Researcher: The target is a bacterial Rrf2 family transcriptional regulator: MSYSLSLSKAILVVIFVSDKIQQGMFDFLPTKTIAEVINIPRPTLVKILQNLSRVGILETKEGKNGGVRLAKSPKELTVLDIFNAMESDKSLFQTSFNILAEGGRPDKAQESVAQLLNSAEREMKKTLATKTIAEILEEMS

The starting nanobody, numbered sequentially, is: QLQLVESGGGLVQAGGSMRLSCAASRNIRTMEVGWHRQAPGKQRELVAKILVDDTYYADSVKGRFTISRDNTKNTVYLQMNSLKVEDTAVYYCAAQSFFTSRAYWGQGTQVTVSS

Co-folded model of the target and the binder:
Amino acid sequence: MSYSLSLSKAILVVIFVSDKIQQGMFDFLPTKTIAEVINIPRPTLVKILQNLSRVGILETKEGKNGGVRLAKSPKELTVLDIFNAMESDKSLFQTSFNILAEGGRPDKAQESVAQLLNSAEREMKKTLATKTIAEILEEMS
Amino acid sequence: QLQLVESGGGLVQAGGSMRLSCAASRNIRTMEVGWHRQAPGKQRELVAKILVDDTYYADSVKGRFTISRDNTKNTVYLQMNSLKVEDTAVYYCAAQSFFTSRAYWGQGTQVTVSS
């Protein structure tokens, strides 16, 4: 289960980019700068940036003066938006139950566990939806 | 804690050059390090800033001033060329990490440009 570490790093990347662009120092923030300041391995950062760009959270620019910036206002971005960008599946736990369904028969215990896990995911997503990037930036100052 | 010590200030004729140094007590490569200045009767203003290898300059100094860093000496420099009387001020070095809200400031160094 890798989503928790990648999610935390992605949230920090978005916050860092938001903070530096909002300060007016940079038009685009270079990927090298992000990697060094946040201490994220370059391959990991590239994957994070690709996921965030794919869904329109970040905008990228190639070339010597390129890098990344927010494509949306920090007031419009929730932590849930970042979670959804980092997760390509519709469900956090669905892969485990799909494997069991293909190789076996569902029973009452498996059904109860599936319902519990789906409920937990819904509550987690509800919590992640309550906080915007702008709110986090305000808490940092 | 982080200590910052500025040096290199003094008196210089207009049109001249001067180099300021900001020596840090520890590695500051991933900190935002900047030079600010405060002229008599004016508010402190940002002059130049460096983060990793990315630099920023106030419009009033673009093309005349250059900020740079030597990571082996934990030192940030401000090369000031084509100095004007209006550049007369106390120059301060400041450093701030993204992970903290606290900025660290040096004591300042006087730069006086005479006509």

Modeller: All structures and binding effects here are computed, so they are plausible estimates rather than measurements.

Researcher: The first round changes binder Arg29 to Tyr and Glu32 to Met in CDR1, and Phe99 to Val in CDR3. Arg29 and Glu32 form salt bridges with target Glu36 and Lys20 respectively, and Phe99 rests on target Ile38. What happens to affinity?

Modeller: It is predicted to fall. Tyr29 only grazes the target, Met32 lies against target Lys20 and Met25, and Val99 makes no lasting contact. Losing the salt bridges may matter, but the substitutions cannot be separated here.

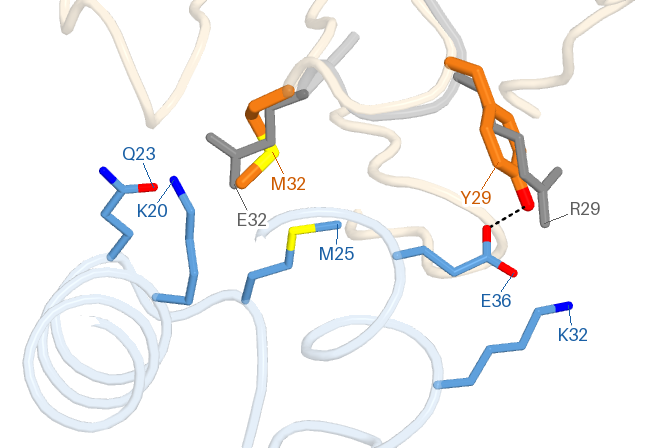
Glu32 to Met and Arg29 to Tyr, with old side chains gray, new ones orange, and target residues including Lys20, Met25 and Glu36 blue. The close-ups each come from a single predicted structure, whose polar contacts are dashed; the text goes by what most predictions agree on, which may be fewer bonds.

Researcher: Binder Val52, in CDR2, sits against target Thr33 and Glu36. True or false: Val52 to His costs binding.

Modeller: True, the predicted loss is large. No reliable pose emerges, perhaps because the larger, polar ring fits poorly against this helix.

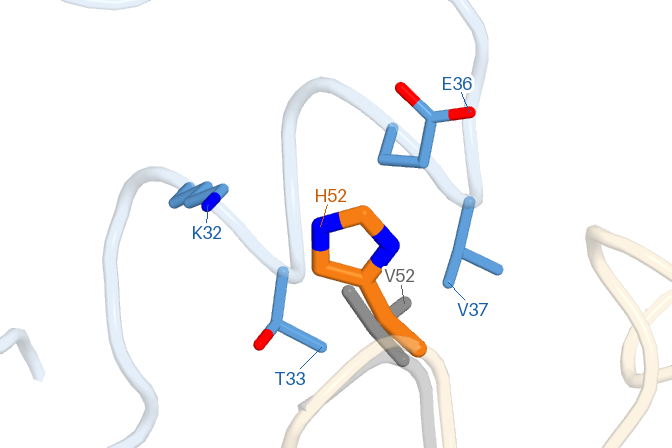
Val52 to His beside target Thr33 and Glu36.

Researcher: Next come binder Ile28 to Val and Thr30 to Gly in CDR1, with Ala103 to Pro in CDR3. Only Thr30 has a steady contact, with target Val37. Is this variant predicted to bind more strongly?

Modeller: No, it appears weaker. Gly30 hardly reaches target Val37, and the other two stay out of contact. Lost packing or altered loop shape could be responsible.

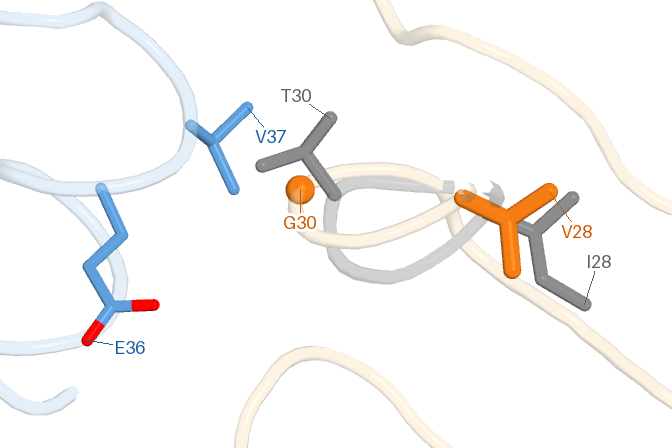
Thr30 to Gly and Ile28 to Val, with target Glu36 and Val37.

Researcher: Binder Asp53, in CDR2, forms a salt bridge with target Lys32. Is Asp53 to Leu favourable or unfavourable?

Modeller: Unfavourable, by prediction. Leu53 finds no stable partner, and binder Leu51 loses target Val37. The lysine probably needs an opposite charge.

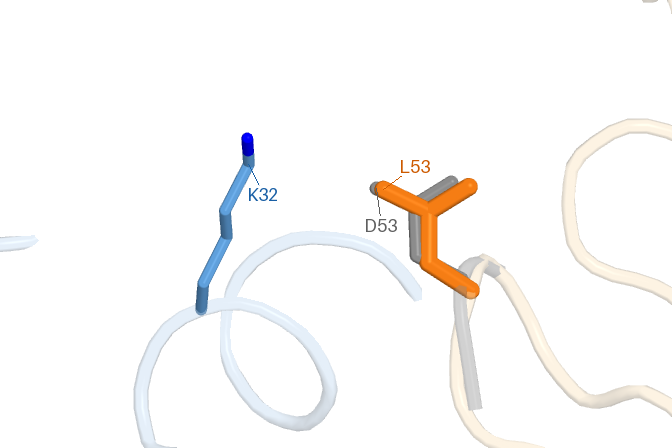
Asp53 to Leu, with target Lys32.

Researcher: Binder Leu51, also in CDR2, nestles among target Lys20, Thr33 and Val37. After Leu51 to Tyr, does binding go down?

Modeller: Yes, predicted binding drops sharply, and the binder cannot be placed with confidence. The space may be too tight for an aromatic ring.

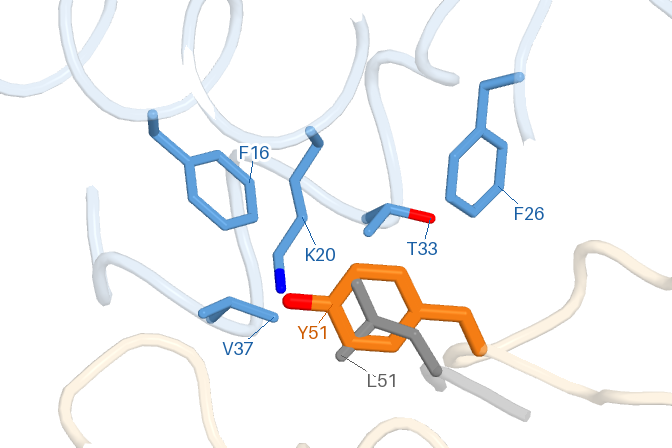
Leu51 to Tyr among target Lys20, Thr33 and Val37.

Researcher: Binder Thr30 touches target Val37, Asp53 pairs with target Lys32, and Ser101 in CDR3 brushes target Met140. What do Thr30 to Leu, Asp53 to Glu and Ser101 to Leu do to affinity?

Modeller: They are expected to reduce it. Glu53 keeps the bridge and Leu101 meets target Met140, but Leu30 shifts to target Glu36, which binder Val52 no longer touches. That rearrangement may be the cost, though no substitution is isolated.

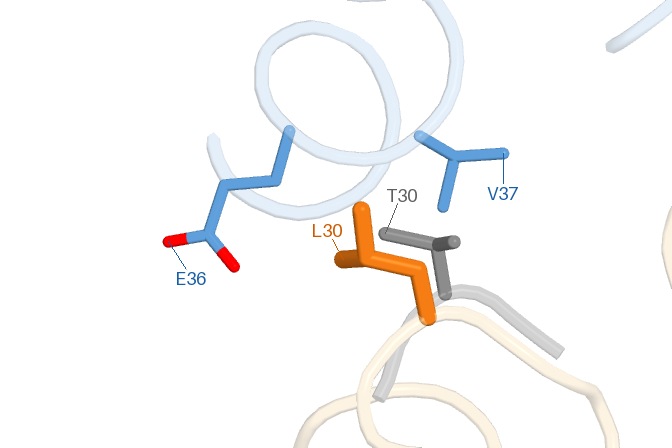
Thr30 to Leu beside target Glu36 and Val37.

Researcher: Binder Thr100, in CDR3, has no lasting target contact. True or false: Thr100 to Val costs binding.

Modeller: False, predicted binding is retained. Valine also stays clear of the target, which probably explains why. The starting design remains the incumbent.

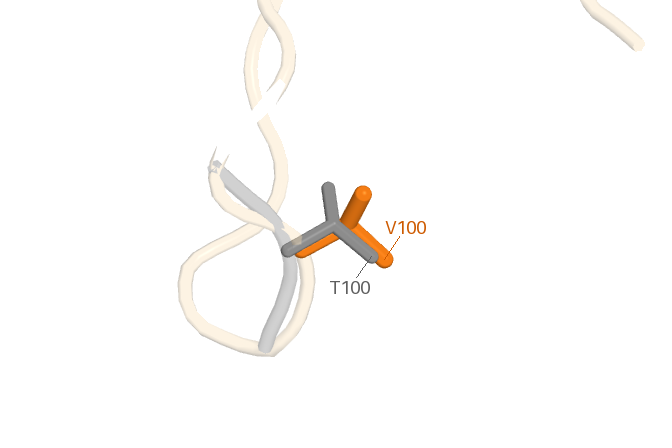
Thr100 to Val, with no target residue near enough to draw.

Researcher: Is binder Asp53 to Thr, replacing the partner of target Lys32, predicted to bind more strongly?

Modeller: No, it appears weaker. Thr53 only skims the lysine, and binder Leu51 again loses target Val37. Polarity alone seems a poor replacement for charge.

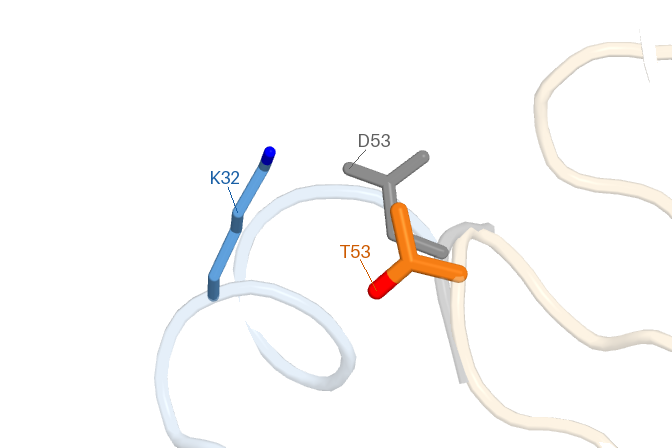
Asp53 to Thr beside target Lys32.

Researcher: Binder Ser101 has only that faint contact with target Met140. Is Ser101 to Arg favourable or unfavourable?

Modeller: Favourable in the prediction, and this becomes the incumbent. Arg101 lies against target Met140 and forms a salt bridge with target Asp19, apparently outweighing the like charge of nearby target Lys20.

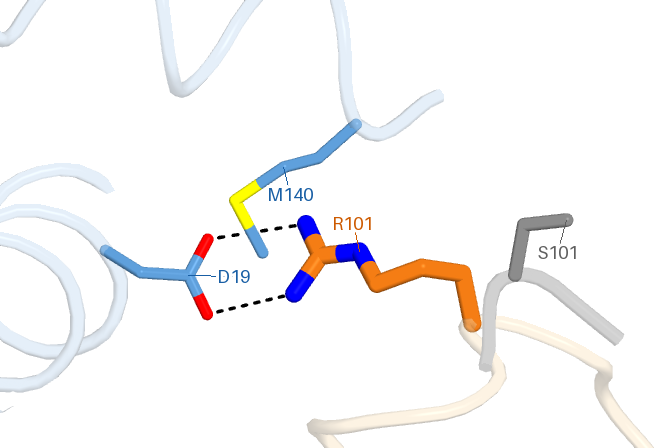
Ser101 to Arg, with target Asp19 and Met140.

Researcher: Starting from those contacts, does binding go down after binder Arg101 to Phe?

Modeller: Yes, modelled binding goes down, so arginine stays. Phe101 keeps target Met140 but loses target Asp19, suggesting that the charge pair supplies something packing alone cannot.

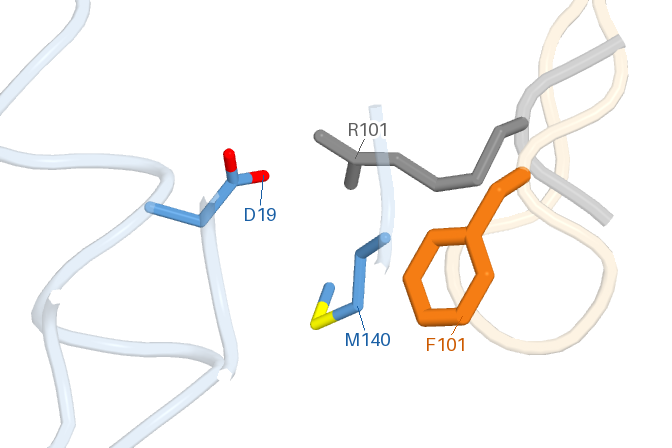
Arg101 to Phe, with target Asp19 and Met140.

Researcher: Binder Asp54, in CDR2, touches target Phe26 and Pro30 and hydrogen bonds to target Thr33. What does Asp54 to Val do to affinity?

Modeller: It raises predicted affinity and is carried forward. Val54 gives up the hydrogen bond but still contacts both loop residues. Their nonpolar rings probably suit valine better than a carboxylate, which is costly to shield from water.

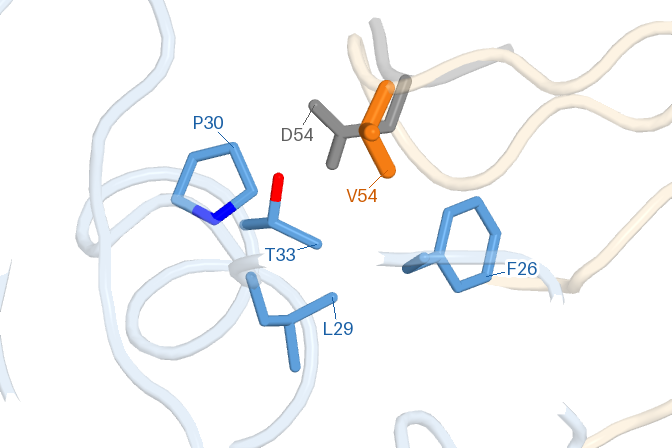
Asp54 to Val beside target Phe26, Pro30 and Thr33.

Researcher: Binder Arg29 and Glu32 bridge to target Glu36 and Lys20, while Val52 leans on target Thr33 and Glu36. True or false: Arg29 to His, Glu32 to Leu and Val52 to Gln together cost binding.

Modeller: True, much of the predicted binding is lost. With no trustworthy pose, contacts cannot assign blame, though removing charge pairs and enlarging residue 52 are both plausible causes.

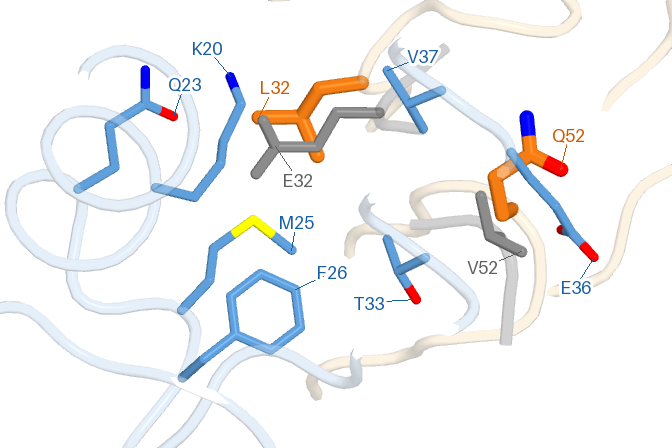
Val52 to Gln and Glu32 to Leu, with target Lys20, Thr33 and Glu36.

Researcher: In CDR3, binder Phe98 contacts target Ile15, Phe16, Asp19, Ile38 and Met140. Binder Phe99 covers target Leu12, Val37 and Ile38, and binder Arg101 engages target Asp19 and Met140. Do Phe98 to Ile, Phe99 to Met and Arg101 to His strengthen predicted binding?

Modeller: No, it appears far weaker. Ile98 moves to target Phe16, Lys20 and Val37, Met99 makes only glancing contacts, and His101 hydrogen bonds to target Asp19 in place of the salt bridge. Lost aromatic bulk and lost charge may both contribute.

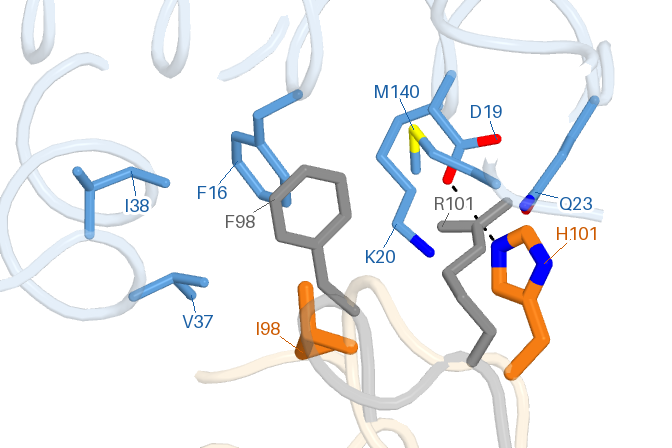
Phe98 to Ile and Arg101 to His, with target Phe16, Asp19, Val37 and Met140.

Researcher: Binder Lys49, in CDR2, touches target Met25. Binder Asp53 pairs with target Lys32 and now hydrogen bonds to target Thr33, while binder Arg102, in CDR3, has no steady partner. Are Lys49 to Val, Asp53 to Glu and Arg102 to Lys favourable or unfavourable?

Modeller: Favourable as modelled, and all three enter the incumbent. Val49 keeps target Met25, Glu53 both packs against and pairs with target Lys32, and Lys102 stays free. Valine may suit the nonpolar methionine better, but none earns sole credit, and Glu53 also featured in an earlier losing combination.

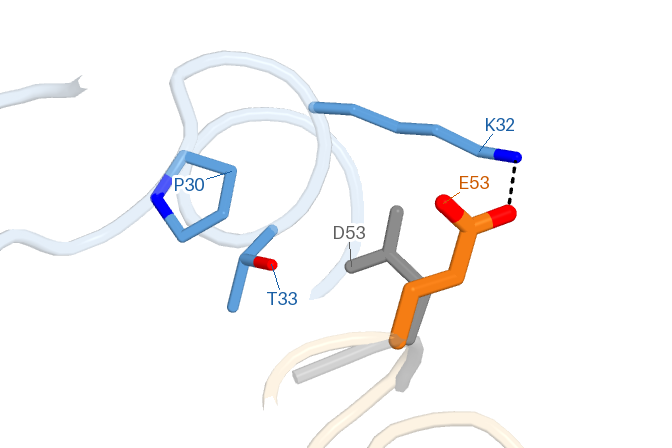
Asp53 to Glu beside target Pro30, Lys32 and Thr33.

Researcher: Binder Arg29 still bridges to target Glu36. After Arg29 to Tyr alone, does binding go down?

Modeller: No, predicted binding stays about level, and the incumbent stands. Binder Tyr29 and Thr30 both settle against target Glu36, perhaps compensating for the bridge. This hints that the first round's loss came from its other substitutions, although the background differs.

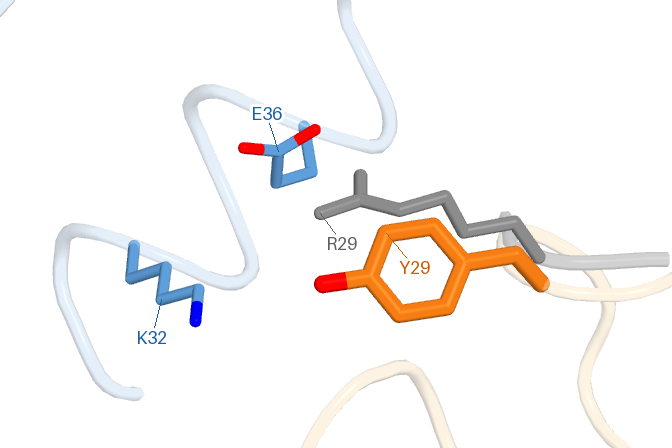
Arg29 to Tyr, with target Lys32 and Glu36.

Researcher: Binder Tyr56, in CDR2, rests on target Met25, Phe98 on target Ile15, Phe16, Asp19 and Met140, and Phe99 on target Val37 and Ile38. What do Tyr56 to Trp, Phe98 to Leu and Phe99 to Met do to affinity?

Modeller: They greatly reduce computed affinity. Trp56 keeps target Met25, but Leu98 reaches only target Phe16 and Val37, Met99 scarcely engages, and binder Glu32 loses its hydrogen bond to target Gln23. The missing phenylalanines are again likely causes, though neither is changed alone.

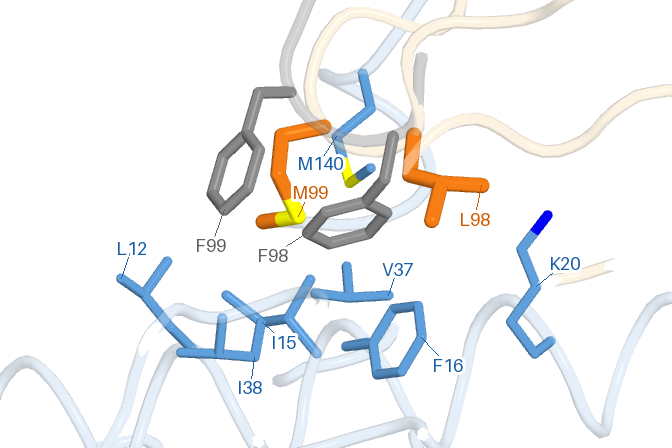
Phe98 to Leu and Phe99 to Met, with target Ile15, Phe16, Val37 and Ile38.

Researcher: Which design is best overall?

Modeller: The one carrying Lys49 to Val, Asp53 to Glu, Asp54 to Val, Ser101 to Arg and Arg102 to Lys. It has a confidently modelled interface and is predicted to bind far better than the start: QLQLVESGGGLVQAGGSMRLSCAASRNIRTMEVGWHRQAPGKQRELVAVILVEVTYYADSVKGRFTISRDNTKNTVYLQMNSLKVEDTAVYYCAAQSFFTRKAYWGQGTQVTVSS

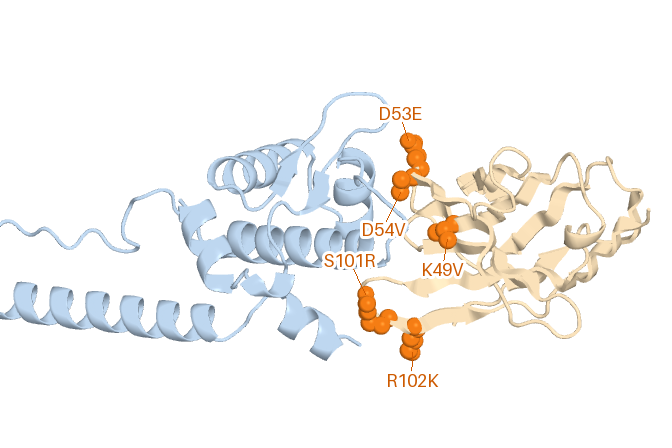
The final complex, with the target pale blue, the binder pale orange and the changed side chains as orange spheres.

Researcher: What does this target want from a binder?

Modeller: The predictions favour nonpolar packing supported by matched charges. Binder Phe98 and Phe99 cover hydrophobic helix surfaces, Leu51 and Val52 fit around target Thr33, and binder Val49, Val54 and Tyr56 meet the target loop bearing Met25, Phe26 and Pro30. For charge, they favour arginine at 101 facing target Asp19, an acid at 53 facing target Lys32, and probably Glu32 facing target Lys20. Binder position 29 tolerates tyrosine, and 100 tolerates valine. They argue against rings at 51 or 52, an uncharged residue at 53, aspartate at 54, and replacing both phenylalanines with non-aromatic side chains.